Changing a minibinder against 7,8-dihydroneopterin aldolase

The starting design is a 78-residue helical minibinder that lays its first and third helices against 7,8-dihydroneopterin aldolase, a folate-pathway enzyme, here from Bacteroidota. All structures and binding effects below are predictions, and nothing has been measured.

Target sequence: MRFREGFFLFLAMINIALQGAEFFAYHGFYPEEQKIGCRFLVDVNVGFVPPGDLLEDNLSKTVDYERVYIITCEEMKQPRKLIETVGQAIIDRIKKKYPFVESIEVTIKKLTPPLSGKVAHSAVIINYKKS

Starting binder: NNEEEEIEALQSFIQTLLGLLIRGRLPVTEALVKAFEGVVEDMEEEAAEEDATQLAKEAAQQGKILLEFLKEAYRKSQ

Here is the predicted structure of the unmutated complex.
């Protein structure tokens, strides 16, 4: 019985992650912000239980981080007032491409070093969890 | 490394000035505009070098745009 022998596969959660993807992008609430641009870092973490045996070495059974990066690039090229909107758009497109995913976390960091203190960035963190 | 740190400091300075300008807290004088023109000229020279980093090019672009905003603010104050 494959189910009983594959107890590990039944309980295994896999995360595919993009970490530290850098962008120069034009998101911002004020028009001046959308003209001047800013540096952003984006992390995307996608959690899933493999729909099949990973030993089959089949791309259709996993999340392709290159596809996640392409989605991220495309959404970062669409200026938005709210960074939350960008993160939600990334999540929605990943869900559409990979309906089997269990969780998605998108972190978008605006890289504006403060003049004082030790804050490297401000961040928006958006989580999706399949019900 | 040291060059990258200097450019990042300039970007932070530009973002700080932009924030003050948006909030109406930056008095824009002719002296400020002229001083910032010099900063932008230096940034553009660096960005025009054959081995210029993408960071240097982005900073120069940001500087040029802030300069346009400063010039407009100065004109409106006359």
């Amino acid at each position: 019985m494959r189910f009983r022998e594959g107890f590990f596969l039944f309980l295994a959660m896999i995360n595919i992650a993009l970490q530290g993807a850098e962008f120069f992008a034009y998101h911002g609430f004020y028009p001046e912000e959308q003209k001047i641009g800013c540096r952003f870092l984006v992390d995307v973490n996608v959690g899933f239980v493999p729909p099949g045996d990973l030993l089959e070495d089949n791309l259709s059974k996993t999340v392709d981080y290159e596809r996640v990066y392409i989605i991220t690039c495309e959404e970062m090229k669409q200026p938005r007032k709210l960074i939350e909107t960008v993160g939600q758009a990334i999540i929605d497109r990943i869900k559409k491409k990979y309906p089997f995913v269990e969780s998605i976390e998108v972190t978008i960091k605006k890289l504006t070093p403060p003049l004082s203190g030790k804050v490297a960035h401000s961040a928006v963190i958006i989580n999706y969890k399949k019900s | 490394n040291n060059e990258e740190e200097e450019i990042e400091a300039l970007q932070s300075f530009i973002q700080t000035l932009l924030g003050l300008l948006i909030r109406g807290r930056l008095p824009v004088t002719e002296a400020l505009v002229k001083a910032f023109e010099g900063v932008v000229e230096d940034m553009e020279e660096e960005a025009a070098e054959e081995d210029a980093t993408q960071l240097a090019k982005e900073a120069a672009q940001q500087g040029k745009i802030l300069l346009e905003f400063l010039k407009e603010a100065y004109r409106k104050s006359q």

Binder helix 1 runs past the target's Arg39, a short helix bearing Glu32 to Ile36, and the loop around Pro113. Helix 3 covers target Phe24, Lys35 and Ile36. Each mutant is made from the template, meaning the best design so far, and compared with it.

The first mutant combines Q15M, Q62M and I65V. Both glutamines hydrogen-bond to the backbone of target Gly37, and binder Ile65 rests on target Lys35 and Ile36. It is a much poorer predicted binder, with no reliable pose. Methionine cannot donate those hydrogen bonds, so losing them together may be costly.

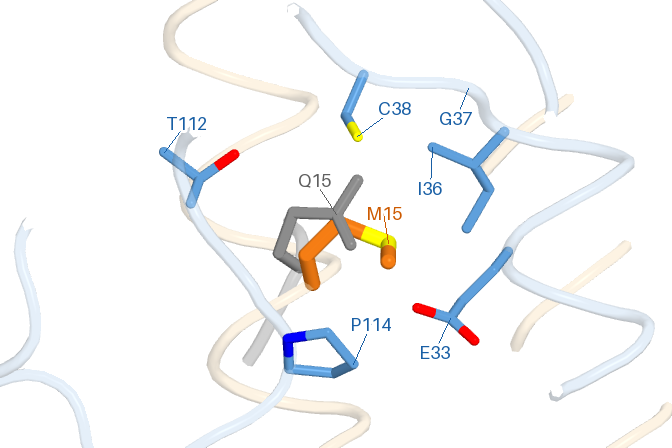
Q15M near target Ile36, Gly37 and Thr112, with the old side chain gray, the new one orange and target residues blue. These views use one predicted model apiece and draw its polar contacts as dashes; the text goes by what most predictions agree on, which may be fewer bonds.

Next come E8Y, Q15A and I22F, replacing a salt bridge to target Arg39, a hydrogen bond to Gly37, and packing against Tyr30 and Glu32. This too is a far poorer predicted binder. It cannot be placed confidently, perhaps because two polar links go at once.

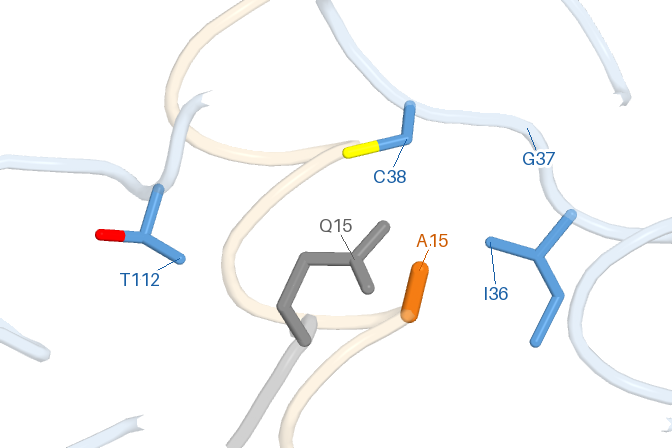
Q15A beside target Ile36, Gly37 and Thr112.

Q61L and F69H alter helix 3, where Gln61 grazes target Tyr26 and Phe69 lies against target Glu32 and Lys35. The pair gives a much poorer predicted binder without a dependable pose. Histidine may cover those side chains' carbon stems less well.

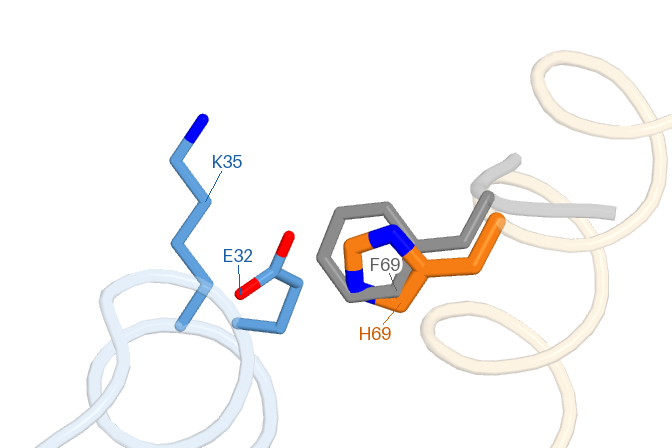
F69H overlaid on the template's pose, with target Glu32 and Lys35.

L18F with I65V changes two residues touching target Ile36; binder Leu18 also meets target Glu32 and Glu33. The result is a far poorer predicted binder. No clear pose emerges to show whether added or lost bulk matters more.

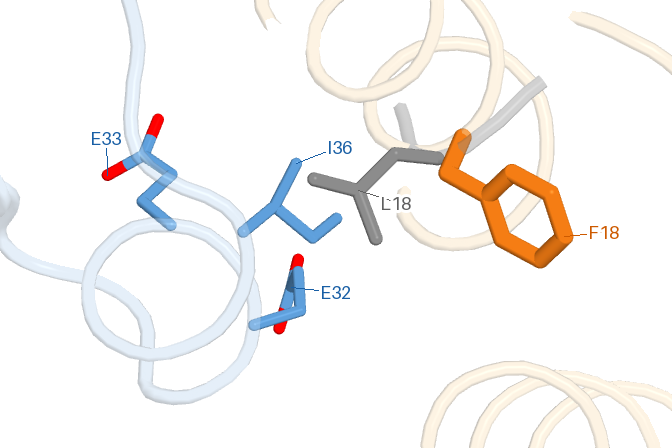
L18F facing target Glu32, Glu33 and Ile36.

Q11E, Q15M and L55Q replace two residues leaning on target Arg39 and the helix 1 hydrogen bond to target Gly37. Again the mutant is a much poorer predicted binder, and its placement is too uncertain to suggest why.

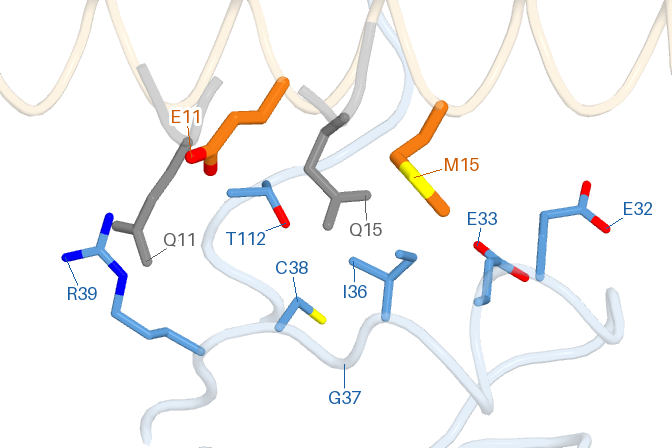
Q15M and Q11E near target Ile36, Gly37, Arg39 and Thr112.

E8H, Q62K and F69I affect, in order, contacts with target Arg39; with Phe24, Ile36 and Gly37; and with Glu32 and Lys35. They make a far poorer predicted binder with no trustworthy pose. Removing an acid and adding a lysine may suit this partly basic surface badly.

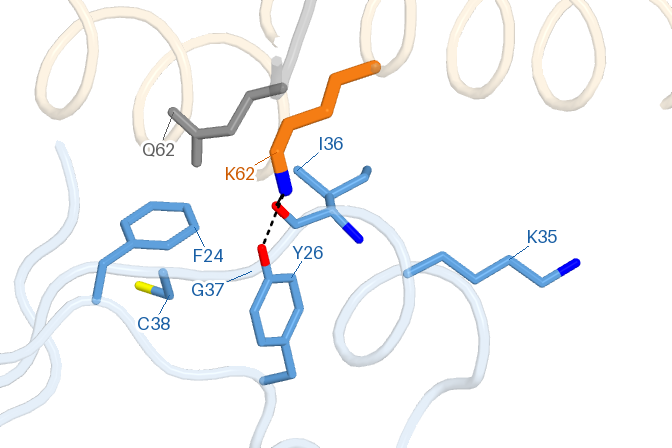
Q62K among target Phe24, Lys35, Ile36 and Gly37.

Q11E and L18F are now paired, at positions touching target Arg39 and the short target helix respectively. This is a much poorer predicted binder. Glutamate beside arginine sounds favorable, but no settled pose supports the idea here.

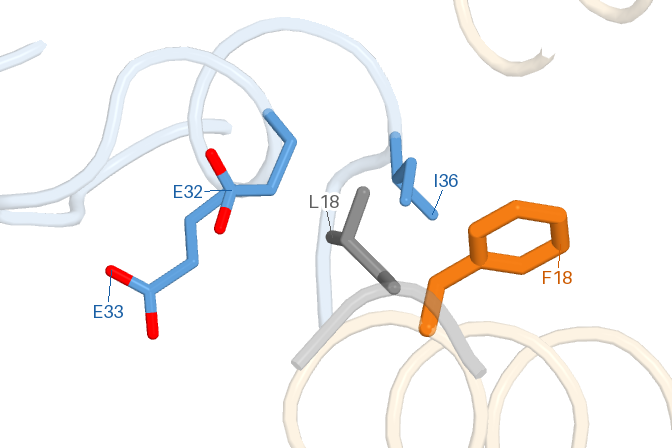
L18F beside target Glu32, Glu33 and Ile36.

S12I, L18M and I65W replace a serine hydrogen-bonded to the backbone of target Pro113 and two residues flanking target Ile36. A far poorer predicted binder results, with no convincing pose. The lost bond or tryptophan's bulk could be responsible.

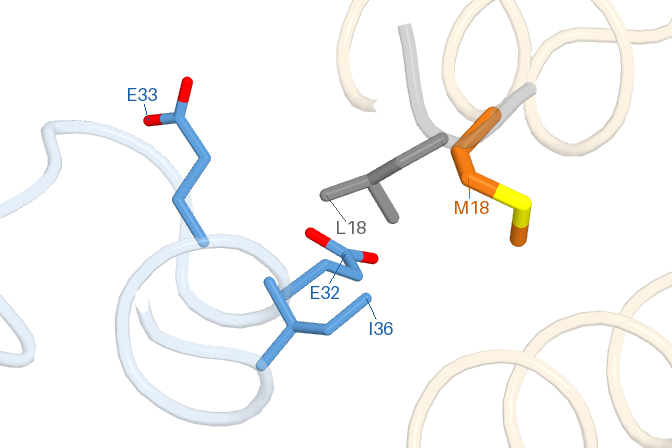
L18M overlaid on the template's pose, with target Glu32, Glu33 and Ile36.

L20K and L55Q exchange two leucines for polar residues. Leu20 has no steady target contact, while Leu55 packs against target Arg39. This mutant is a much better predicted binder and becomes the template. Binder Lys20 reaches target Ser116, and Gln55 only brushes Arg39. Binder Arg23 now hydrogen-bonds to the backbone of target Pro114 and lies against Leu115. Binder Leu18 trades target Glu32 for Pro114, while Ser12 stops packing on target Pro113. A better seat along the loop probably explains the gain, though neither change is tested alone.

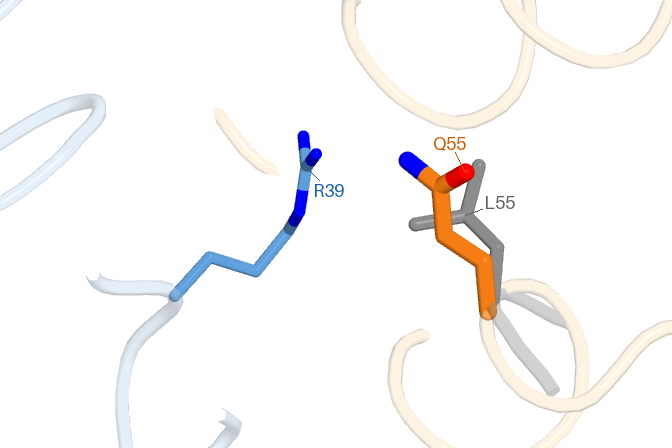
L55Q next to target Arg39.

On this template come E8D, L18F and F69L. Binder Glu8 now just grazes target Arg39, Leu18 touches target Ile36 and Pro114, and Phe69 still meets target Glu32 and Lys35. The combination is a poorer predicted binder. Asp8 forms a salt bridge to Arg39 and Phe18 adds Glu32 and Glu33, but Leu69 loses Lys35, which may be part of the cost.

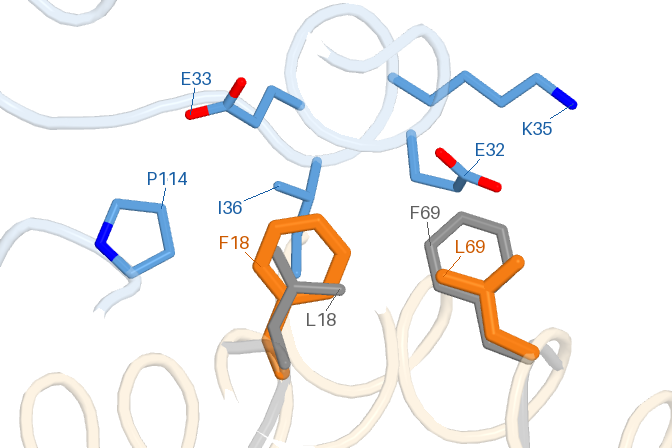
L18F and F69L with target Glu32, Lys35, Ile36 and Pro114.

Q11E and L18F return, with binder Gln11 now only skimming target Arg39 and Thr112, and Leu18 on target Ile36 and Pro114. The pair is a poorer predicted binder. Binder Glu11 and Glu58 both form salt bridges to Arg39 and Phe18 spreads onto the short helix, while binder Ser12 leaves Thr112. These contacts do not readily explain the decline.

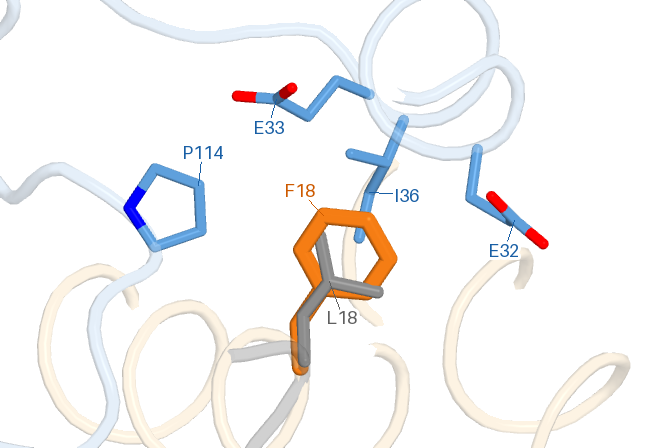
L18F between target Glu32, Glu33, Ile36 and Pro114.

The next mutant takes Q11E and L18F together with Q15M. In the template, binder Gln15 hydrogen-bonds to target Gly37 and touches Thr112 and Pro114. This one is a better predicted binder, and all three changes enter the template. Binder Met15 packs against target Ile36, Thr112 and Pro114, with Phe18 alongside. Binder Glu11 pairs with target Arg39 and hydrogen-bonds to Thr112, and Gln55 settles against Arg39.

Only Q15M separates this mutant from the previous one, so it makes the difference here, probably by filling a largely nonpolar space between the target's helix and loop. It also appeared in much poorer mutants of the starting design, so its value seems to depend on the surrounding residues.

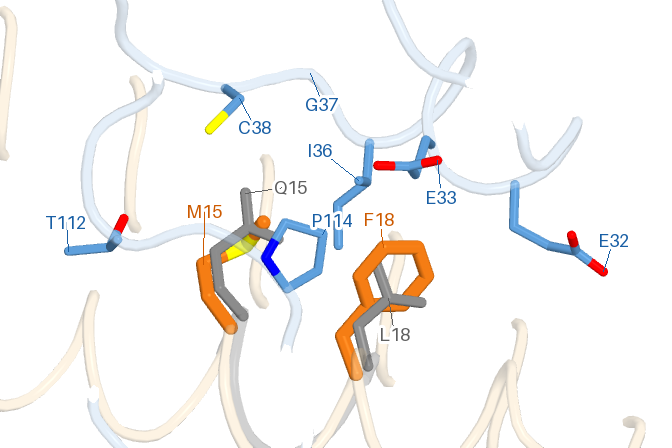
Q15M and L18F with target Glu32, Ile36, Thr112 and Pro114.

Q62M, I65V and F69L alter the helix 3 face covering target Phe24, Glu32, Lys35, Ile36 and Gly37. They yield a far poorer predicted binder that lacks a reliable pose. Shrinking two side chains while removing a hydrogen bond plausibly loosens this face.

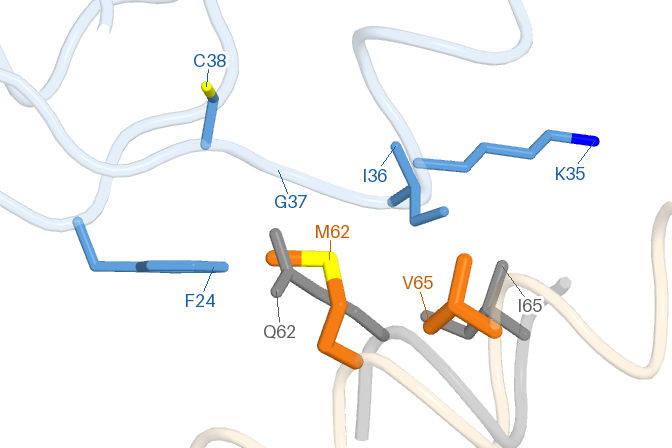
Q62M and I65V overlaid on the template's pose, with target Phe24, Lys35, Ile36 and Gly37.

L21F and T53S change a helix 1 residue and a loop residue, neither in steady contact with the target. The mutant is about an equal predicted binder, and the template stays. The new side chains also remain clear of the target, which likely explains it.

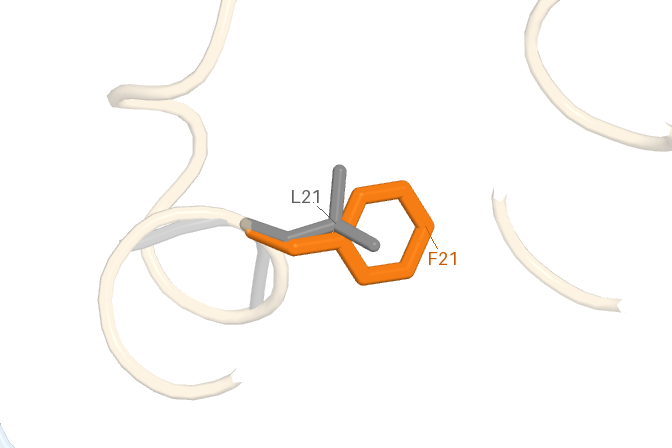
L21F, with no target residue close enough to draw.

T16L and K20S change residues that now touch target Gly117 and Ser116 respectively. The outcome is a much poorer predicted binder with no confident placement. Leucine may crowd the loop, or serine may be too short to reach it.

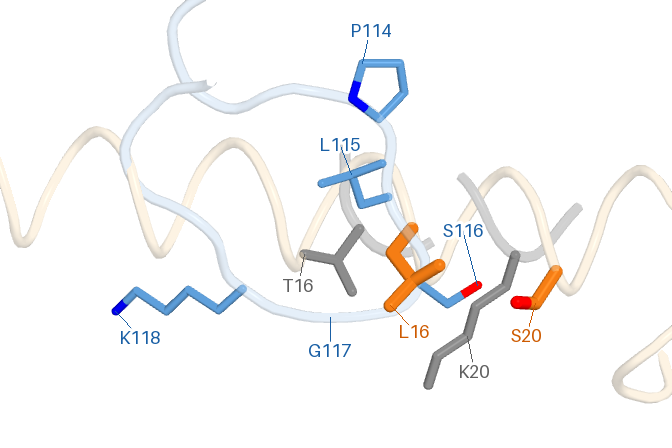
T16L and K20S overlaid on the template's pose, along target Pro114 to Lys118.

L21F, G38R and Q62M combine two positions away from the target with the glutamine that meets target Phe24, Ile36 and Gly37. This is a poorer predicted binder. Binder Met62 keeps the packing but loses the Gly37 hydrogen bond. Binder Glu58 gains a salt bridge to target Arg39, while Glu11 leaves target Thr112 and Met15 leaves Ile36. The missing bond is the likeliest cause, though G38R could act indirectly.

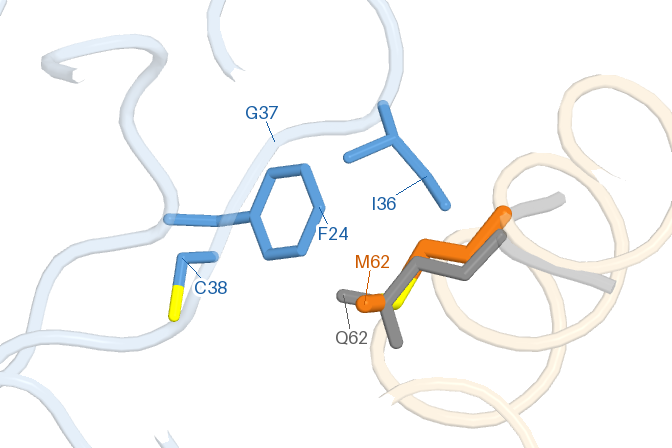
Q62M beside target Phe24, Ile36 and Gly37.

M15K and F69H replace residues packed on target Ile36, Thr112 and Pro114, and on Glu32 and Lys35. Together they give a far poorer predicted binder and no firm pose. Burying a charge at position 15 is probably expensive, although F69H has accompanied a large loss before.

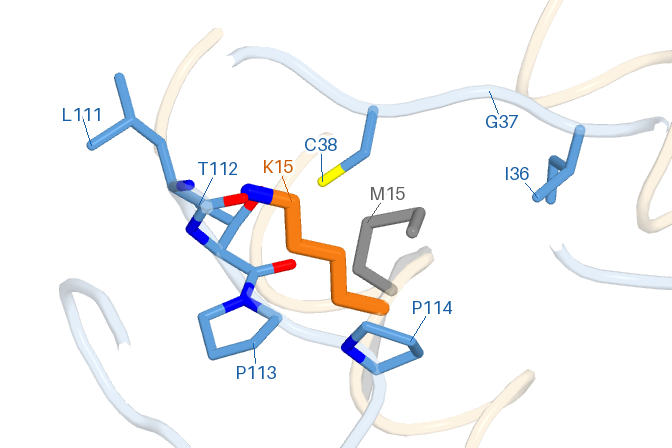
M15K overlaid on the template's pose, near target Ile36, Thr112 and Pro114.

F18M and F69N remove two rings that both touch target Glu32, the first also reaching Pro114 and the second Lys35. The mutant is a much poorer predicted binder whose position is unresolved. Reduced coverage of the short helix is a plausible reason.

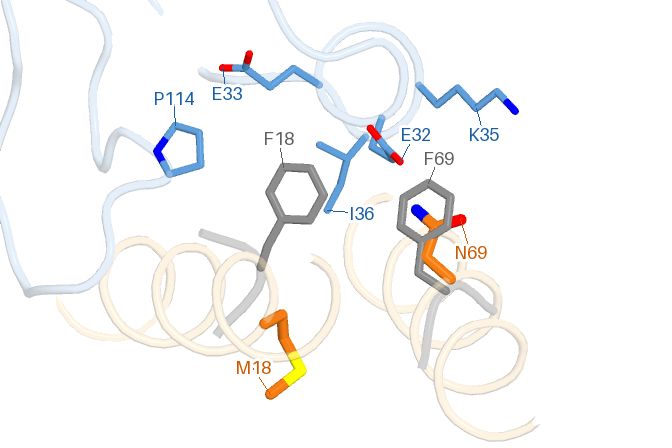
F18M and F69N overlaid on the template's pose, with target Glu32, Lys35, Ile36 and Pro114.

The best design therefore carries Q11E, Q15M, L18F, L20K and L55Q. It is a far better predicted binder than the start, with a confidently modelled interface.

Final binder: NNEEEEIEALESFIMTLFGKLIRGRLPVTEALVKAFEGVVEDMEEEAAEEDATQQAKEAAQQGKILLEFLKEAYRKSQ

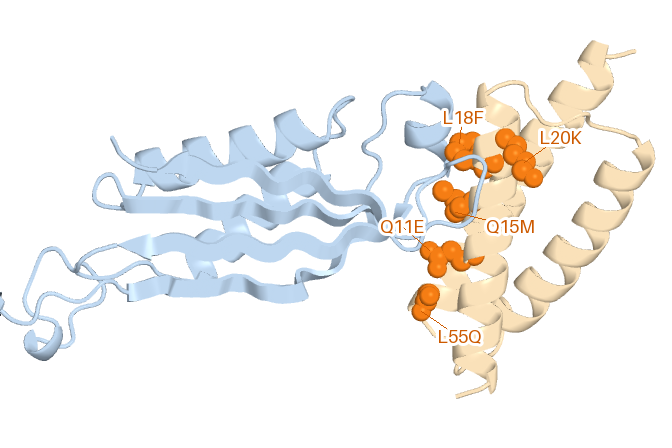
The final complex, target pale blue and binder pale orange, with side chains that differ from the start as orange spheres.

The predictions favor nonpolar packing around target Ile36 and Pro114, supplied by binder Met15, Phe18 and Ile65, with polar contacts around it. These include Glu11 against target Arg39 and Thr112, and a small Thr16 and long Lys20 and Arg23 along the target loop. Treat positions 11, 15 and 18 as a set, since Glu11 and Phe18 help only when joined by Met15, and only on the template carrying Lys20 and Gln55.

On helix 3, the predictions favor keeping Gln62 for its hydrogen bond to target Gly37 and an aromatic Phe69 across target Glu32 and Lys35. Every mutant altering binder position 62, 65 or 69 fares worse, though always with other changes present. Avoid thinning that face, placing a charge at position 15, or assuming that an added salt bridge to target Arg39 will improve predicted binding by itself.